Researcher: The target is a Halomonas protein containing an archaeal/bacterial peptidase C-terminal domain, and its sequence may cover just one domain: MRPLSGVLAVTLLLALSGCASPYDPRDRAIELSPGQPHQGLLGPGTDIYVFTLDKPSDVVLESRVAIASSMTVTPNAVLYDAEGNVVRRDWRSGDWENFRIATTLPAGTWYLHVYDDQACFSMMDDDCMEGDRNYEILFEVTELPH

The starting binder is an antibody Fv: VH: QVQLQQSDAELVKPGASVKISCKASGYTFDDLSFHWAKQKPEQGLEWIGYIFPGVDEIKYNEKFKGKATLTADKSSSTAYMQLNSLTSEDSAVYFCKRSSSRHWGQGTTLTVSS VL: DIQMTQSPASLSVSVGETVTITCRASENIKKFLAWYQQKQGKSPQLLVYAASKLVDGVPSRFSGSGSGTQYSLKINSLQSEDFGSYYCQHKYGGSYTFGGGTRLEIK

Where does it sit?

Modeller: All structures and binding changes here are computed from modelled interfaces, not measured. Numbering is sequential along each chain; binder residues are marked heavy or light, and the rest are the target's. Heavy CDR-H2 lies against Val78, Tyr80, Arg89 and Tyr115, heavy Asp31 pairs with Arg28, and the light chain reaches Met71, Glu97 and Gln118.

Researcher: The first round combines heavy Y50D and F52R. Is binding increased, decreased or unchanged?

Modeller: Greatly decreased, by prediction. Heavy Phe52 rests against Tyr115, and heavy Tyr50 grazes Asp117. The variant cannot be placed reliably, so its contacts are unknown. Trading aromatic rings for charges may spoil the fit, but neither swap is tested alone.

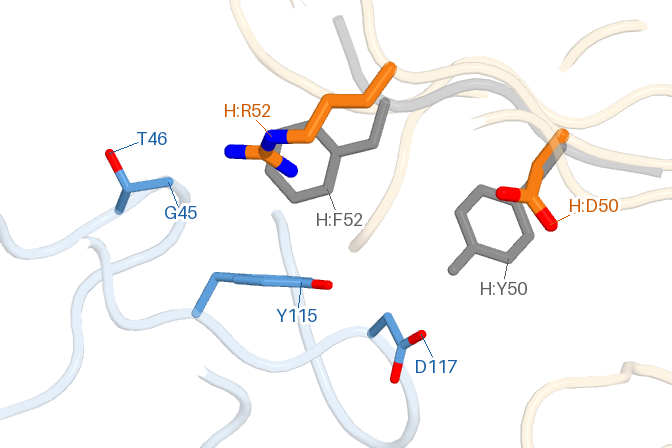
Heavy Y50D and F52R laid onto the earlier pose near Tyr115 and Asp117, with old side chains gray, new ones orange and target residues blue. Only one of the repeated predictions is pictured each time, with dashes for its possible hydrogen bonds; the description keeps to bonds found in a majority of the models.

Researcher: Does heavy G54V outperform the starting design?

Modeller: No, it is predicted to underperform. Heavy Gly54 lightly brushes Tyr80 and His113, and the valine variant has no trustworthy pose. The loop may need glycine's small size or backbone freedom.

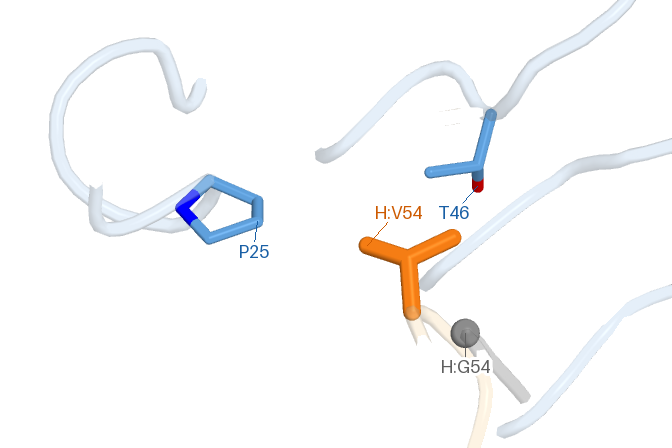
Heavy G54V, with Pro25 and Thr46.

Researcher: Does heavy S100G improve binding, or is it a liability?

Modeller: It improves predicted binding and becomes the best design so far. Heavy Ser100, in CDR-H3, hydrogen-bonds to the Ala119 backbone and touches Cys120; glycine only skims Pro44, Asp125 and Asp126. However, the binder repositions, bringing heavy Lys97 against Met123 and heavy Arg102 into a salt bridge with Asp125. The benefit probably comes from that rearrangement.

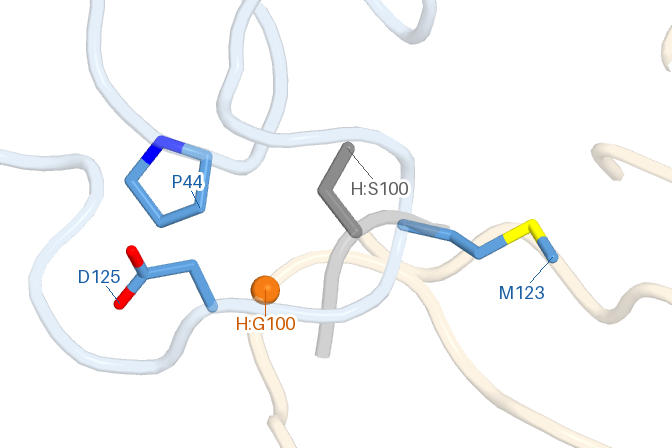
Heavy S100G, with the old binder laid onto the new pose near Pro44, Met123 and Asp125.

Researcher: With heavy S99N added, does binding drop?

Modeller: No, it holds steady in the model, and the swap is not kept. Heavy Ser99 hardly reaches Pro44, whereas asparagine hydrogen-bonds to its backbone and meets Cys120. Light Lys91 gains Phe121, but contacts with Tyr23, Met123 and Met71 disappear, so gains and losses may cancel.

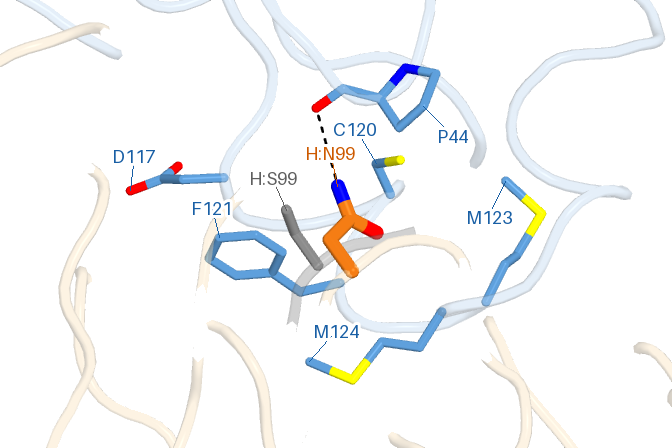
Heavy S99N, with Pro44, Asp117, Cys120 and Phe121.

Researcher: What would you expect from heavy L32Y with light G94K?

Modeller: Probably stronger binding, so both carry forward. Neither original residue has a lasting contact. Heavy Tyr32, in CDR-H1, now leans on Pro44, while light Lys94, in CDR-L3, hydrogen-bonds to Asn76 and Tyr115 and lies against Trp91. Lysine suits such a spot, with a polar tip on a hydrocarbon stem.

The binder also moves: heavy Phe52 and Ser99 engage Asp117, while the recent Met123 and Asp125 contacts go, as does light Phe32's contact with Glu97. Credit belongs to the pair.

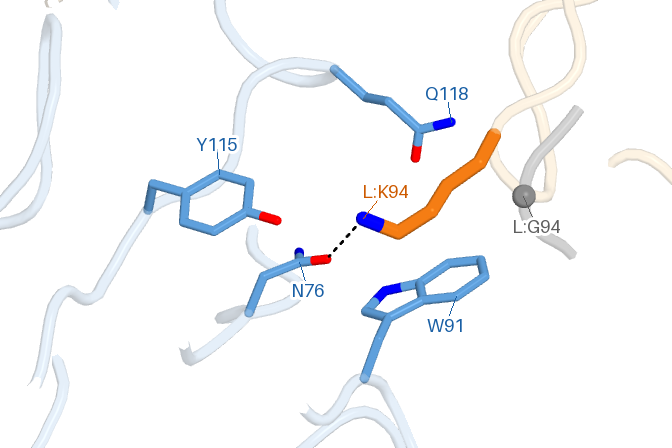
Light G94K, with Asn76, Trp91, Tyr115 and Gln118.

Researcher: Do heavy D56S and light Y49T reduce the hold on the target?

Modeller: Yes, the predicted hold is reduced, and both are dropped. Serine keeps heavy Asp56's backbone hydrogen bond to Arg89 but loses the bond to Tyr80, as does neighbouring heavy Val55. In the framework, light Tyr49 touches Ser122, and threonine touches Phe121 instead. Losing the grip on Tyr80 is a plausible cause, though the swaps cannot be separated.

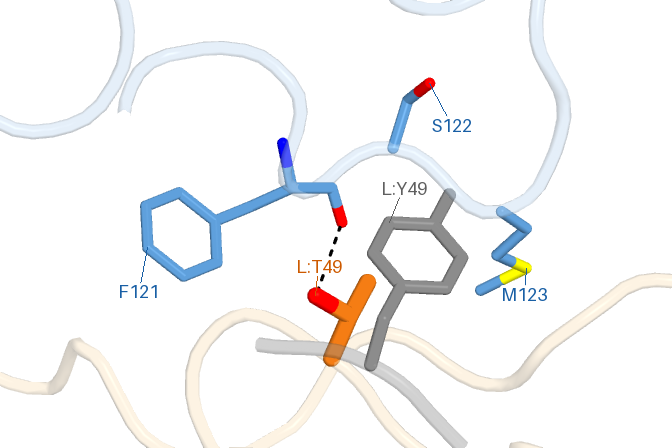
Light Y49T, with Phe121, Ser122 and Met123.

Researcher: How would you classify light K31L's effect on binding?

Modeller: Essentially unchanged in the prediction, so lysine stays. Light Lys31, in CDR-L1, has no persistent partner by now. Leucine finds hydrophobic Met71, but light Lys94 loses its bond to Tyr115, perhaps offsetting that.

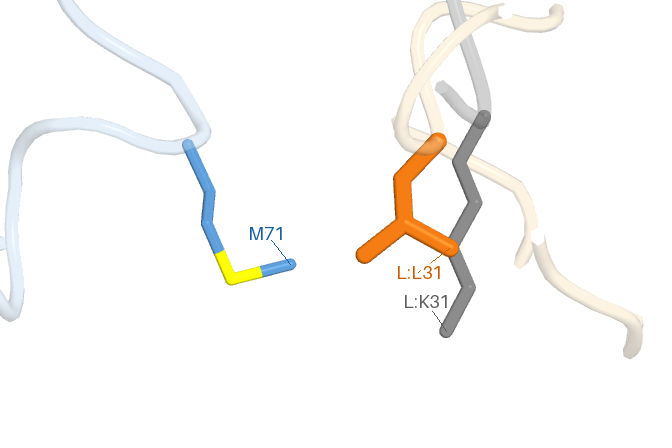
Light K31L, with Met71.

Researcher: Does heavy T28M with heavy S101Y beat the best design so far?

Modeller: No, computed binding is on par, and neither is retained. Heavy position 28 remains at the fringe near Tyr23, and heavy position 101 near Met123. The larger side chains still only brush the surface, apparently burying little.

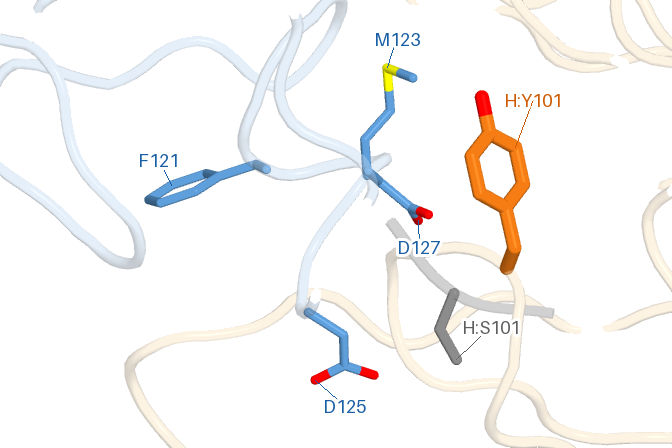
Heavy S101Y, with Phe121, Met123, Asp125 and Asp127.

Researcher: Are heavy D31Y and S99Y a help or a liability?

Modeller: A predicted liability, so they are discarded. Tyrosine keeps heavy Asp31's contact with Gly45 but cannot form its salt bridge to Arg28. Heavy Ser99 hydrogen-bonds to Asp117; its replacement bonds to that residue's backbone and presses against it and Gln118. Heavy Glu57 also ends up near Asp117, a like charge. Poorer electrostatics may outweigh the added packing.

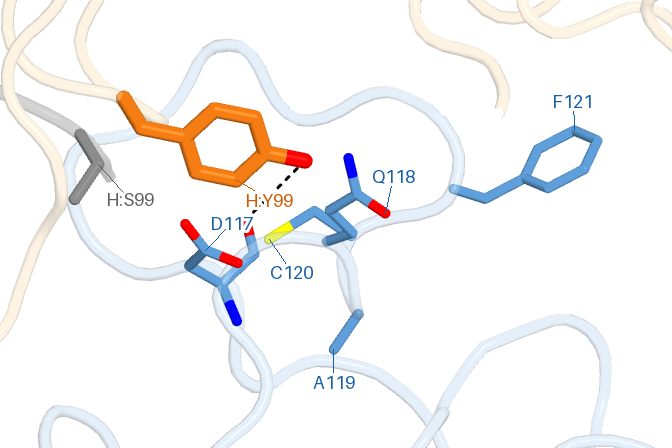
Heavy S99Y, with Asp117, Gln118 and Ala119.

Researcher: Does binding fall with heavy D31A and light Y92I?

Modeller: Yes, it falls in the model, and neither stays. Heavy Ala31 gives up the Arg28 salt bridge and only grazes Gly45. Light Tyr92 lies against Arg92 and hydrogen-bonds to it, while isoleucine finds no stable partner. Light Lys91 also loses its backbone bond to Gln118. Either swap could be responsible.

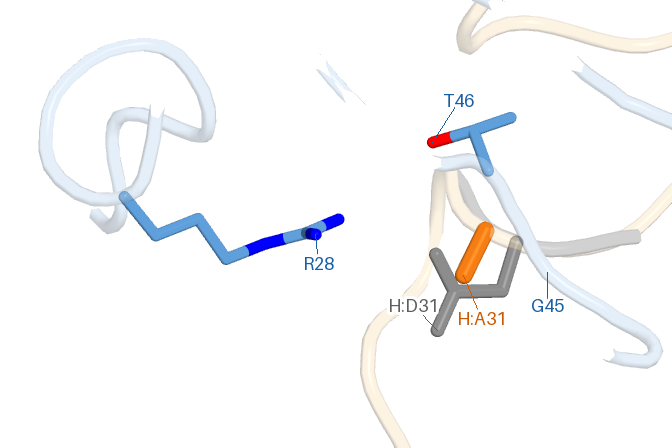
Heavy D31A, with Arg28, Gly45 and Thr46.

Researcher: What should heavy E57M with light F32N do to binding strength?

Modeller: Probably weaken it greatly, so both are left out. Heavy Glu57 forms a salt bridge with Arg89 and hydrogen-bonds to Tyr115; uncharged methionine merely rests against Arg89. Light Phe32 sits against Gln118, which the smaller asparagine scarcely reaches. Around Asp117, heavy Ser33 and Phe52 give way to heavy Tyr50, heavy Lys59 and light Tyr96, apparently without making up the loss.

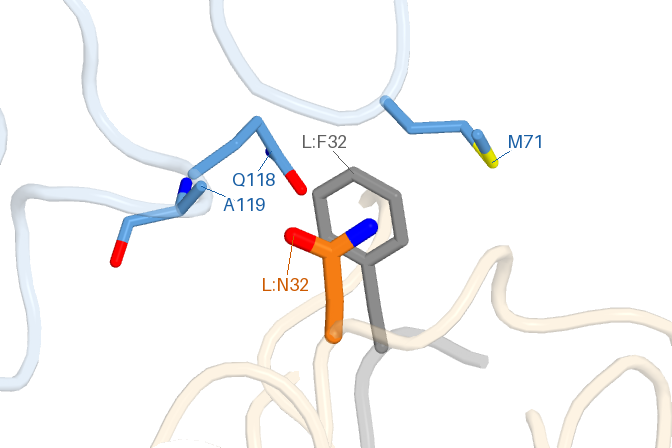
Light F32N, with Met71, Gln118 and Ala119.

Researcher: Do heavy G100S and light G93Q loosen the hold?

Modeller: No, the predicted hold becomes firmer, and both are kept. Heavy Gly100 makes only glancing contacts, whereas the restored serine nestles against Asp125 and forms a backbone-to-backbone hydrogen bond with Asp126. These differ from its original partners, so its value may depend on the pose. Light Gly93 hardly reaches Trp91, but glutamine lies against it and Arg92, which light Tyr92 releases. Neither swap can take sole credit.

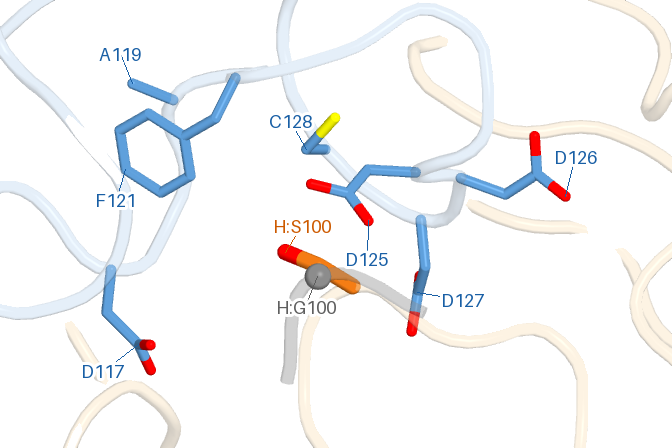
Heavy G100S, with Asp125, Asp126 and Asp127.

Researcher: Does heavy V55I increase binding, decrease it or leave it unchanged?

Modeller: It decreases predicted binding, so valine stays. Both residues contact Val78 and Tyr115 and make backbone hydrogen bonds to Tyr80 and Arg89. The binder moves and light Phe32 gains Thr74, but these contacts don't explain the decline. The extra carbon may crowd a snug site.

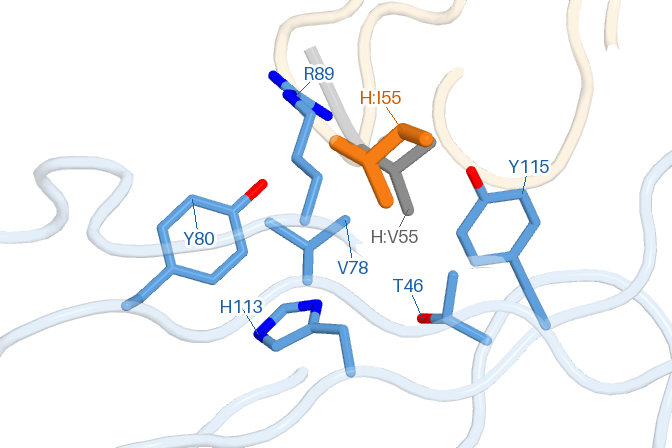
Heavy V55I, with Val78, Tyr80, Arg89 and Tyr115.

Researcher: Does light V55K outperform the best design so far?

Modeller: No, it is predicted to do far worse. Light Val55, in CDR-L2, skims Asp126; lysine skims Asp125 without forming a salt bridge. The binder repositions, and heavy Gly54 and light Phe32 gain contacts, which leaves the large drop unexplained.

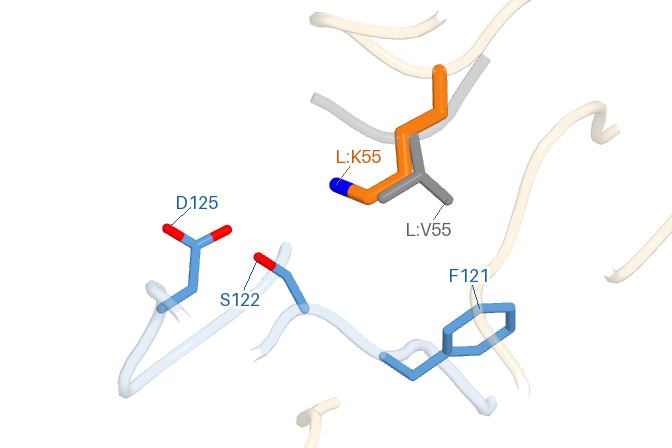
Light V55K, with the old binder laid onto the new pose near Phe121, Ser122 and Asp125.

Researcher: Which design is best overall?

Modeller: The one from round twelve, with a confidently modelled interface and far better predicted binding than the start. It carries heavy L32Y, light G93Q and light G94K, with heavy position 100 back to serine: VH: QVQLQQSDAELVKPGASVKISCKASGYTFDDYSFHWAKQKPEQGLEWIGYIFPGVDEIKYNEKFKGKATLTADKSSSTAYMQLNSLTSEDSAVYFCKRSSSRHWGQGTTLTVSS VL: DIQMTQSPASLSVSVGETVTITCRASENIKKFLAWYQQKQGKSPQLLVYAASKLVDGVPSRFSGSGSGTQYSLKINSLQSEDFGSYYCQHKYQKSYTFGGGTRLEIK

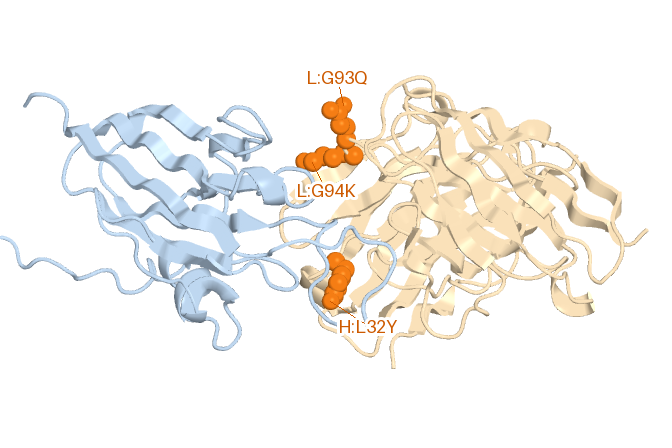
The final complex, with the target pale blue, the binder pale orange and side chains differing from the start as orange spheres.

Researcher: What does this target want from a binder?

Modeller: At the Val78, Tyr80, Arg89 and Tyr115 surface, the predictions favor an intact CDR-H2: aromatic heavy Phe52, tiny Gly54, compact hydrophobic Val55, and acidic Asp56 and Glu57 for hydrogen bonding. Small hydroxyl groups on heavy Ser33 and Ser99 serve Asp117, heavy Asp31 sits against Gly45, and light Phe32 covers Gln118 and Met129. Around Trp91, long polar side chains at light positions 93 and 94 are favored, although each arrives with a heavy-chain swap.

The acidic stretch takes well-placed positive charges: heavy Arg98 pairs with Asp125, heavy Arg102 with Asp126, heavy Lys97 and light Lys91 with Asp127, and light Lys53 with Glu130. These are modelled contacts rather than individually tested needs.

The predictions argue against enlarging heavy positions 54 and 55, stripping away the interface's aromatic and acidic side chains, and putting lysine at light position 55, even with aspartates close by.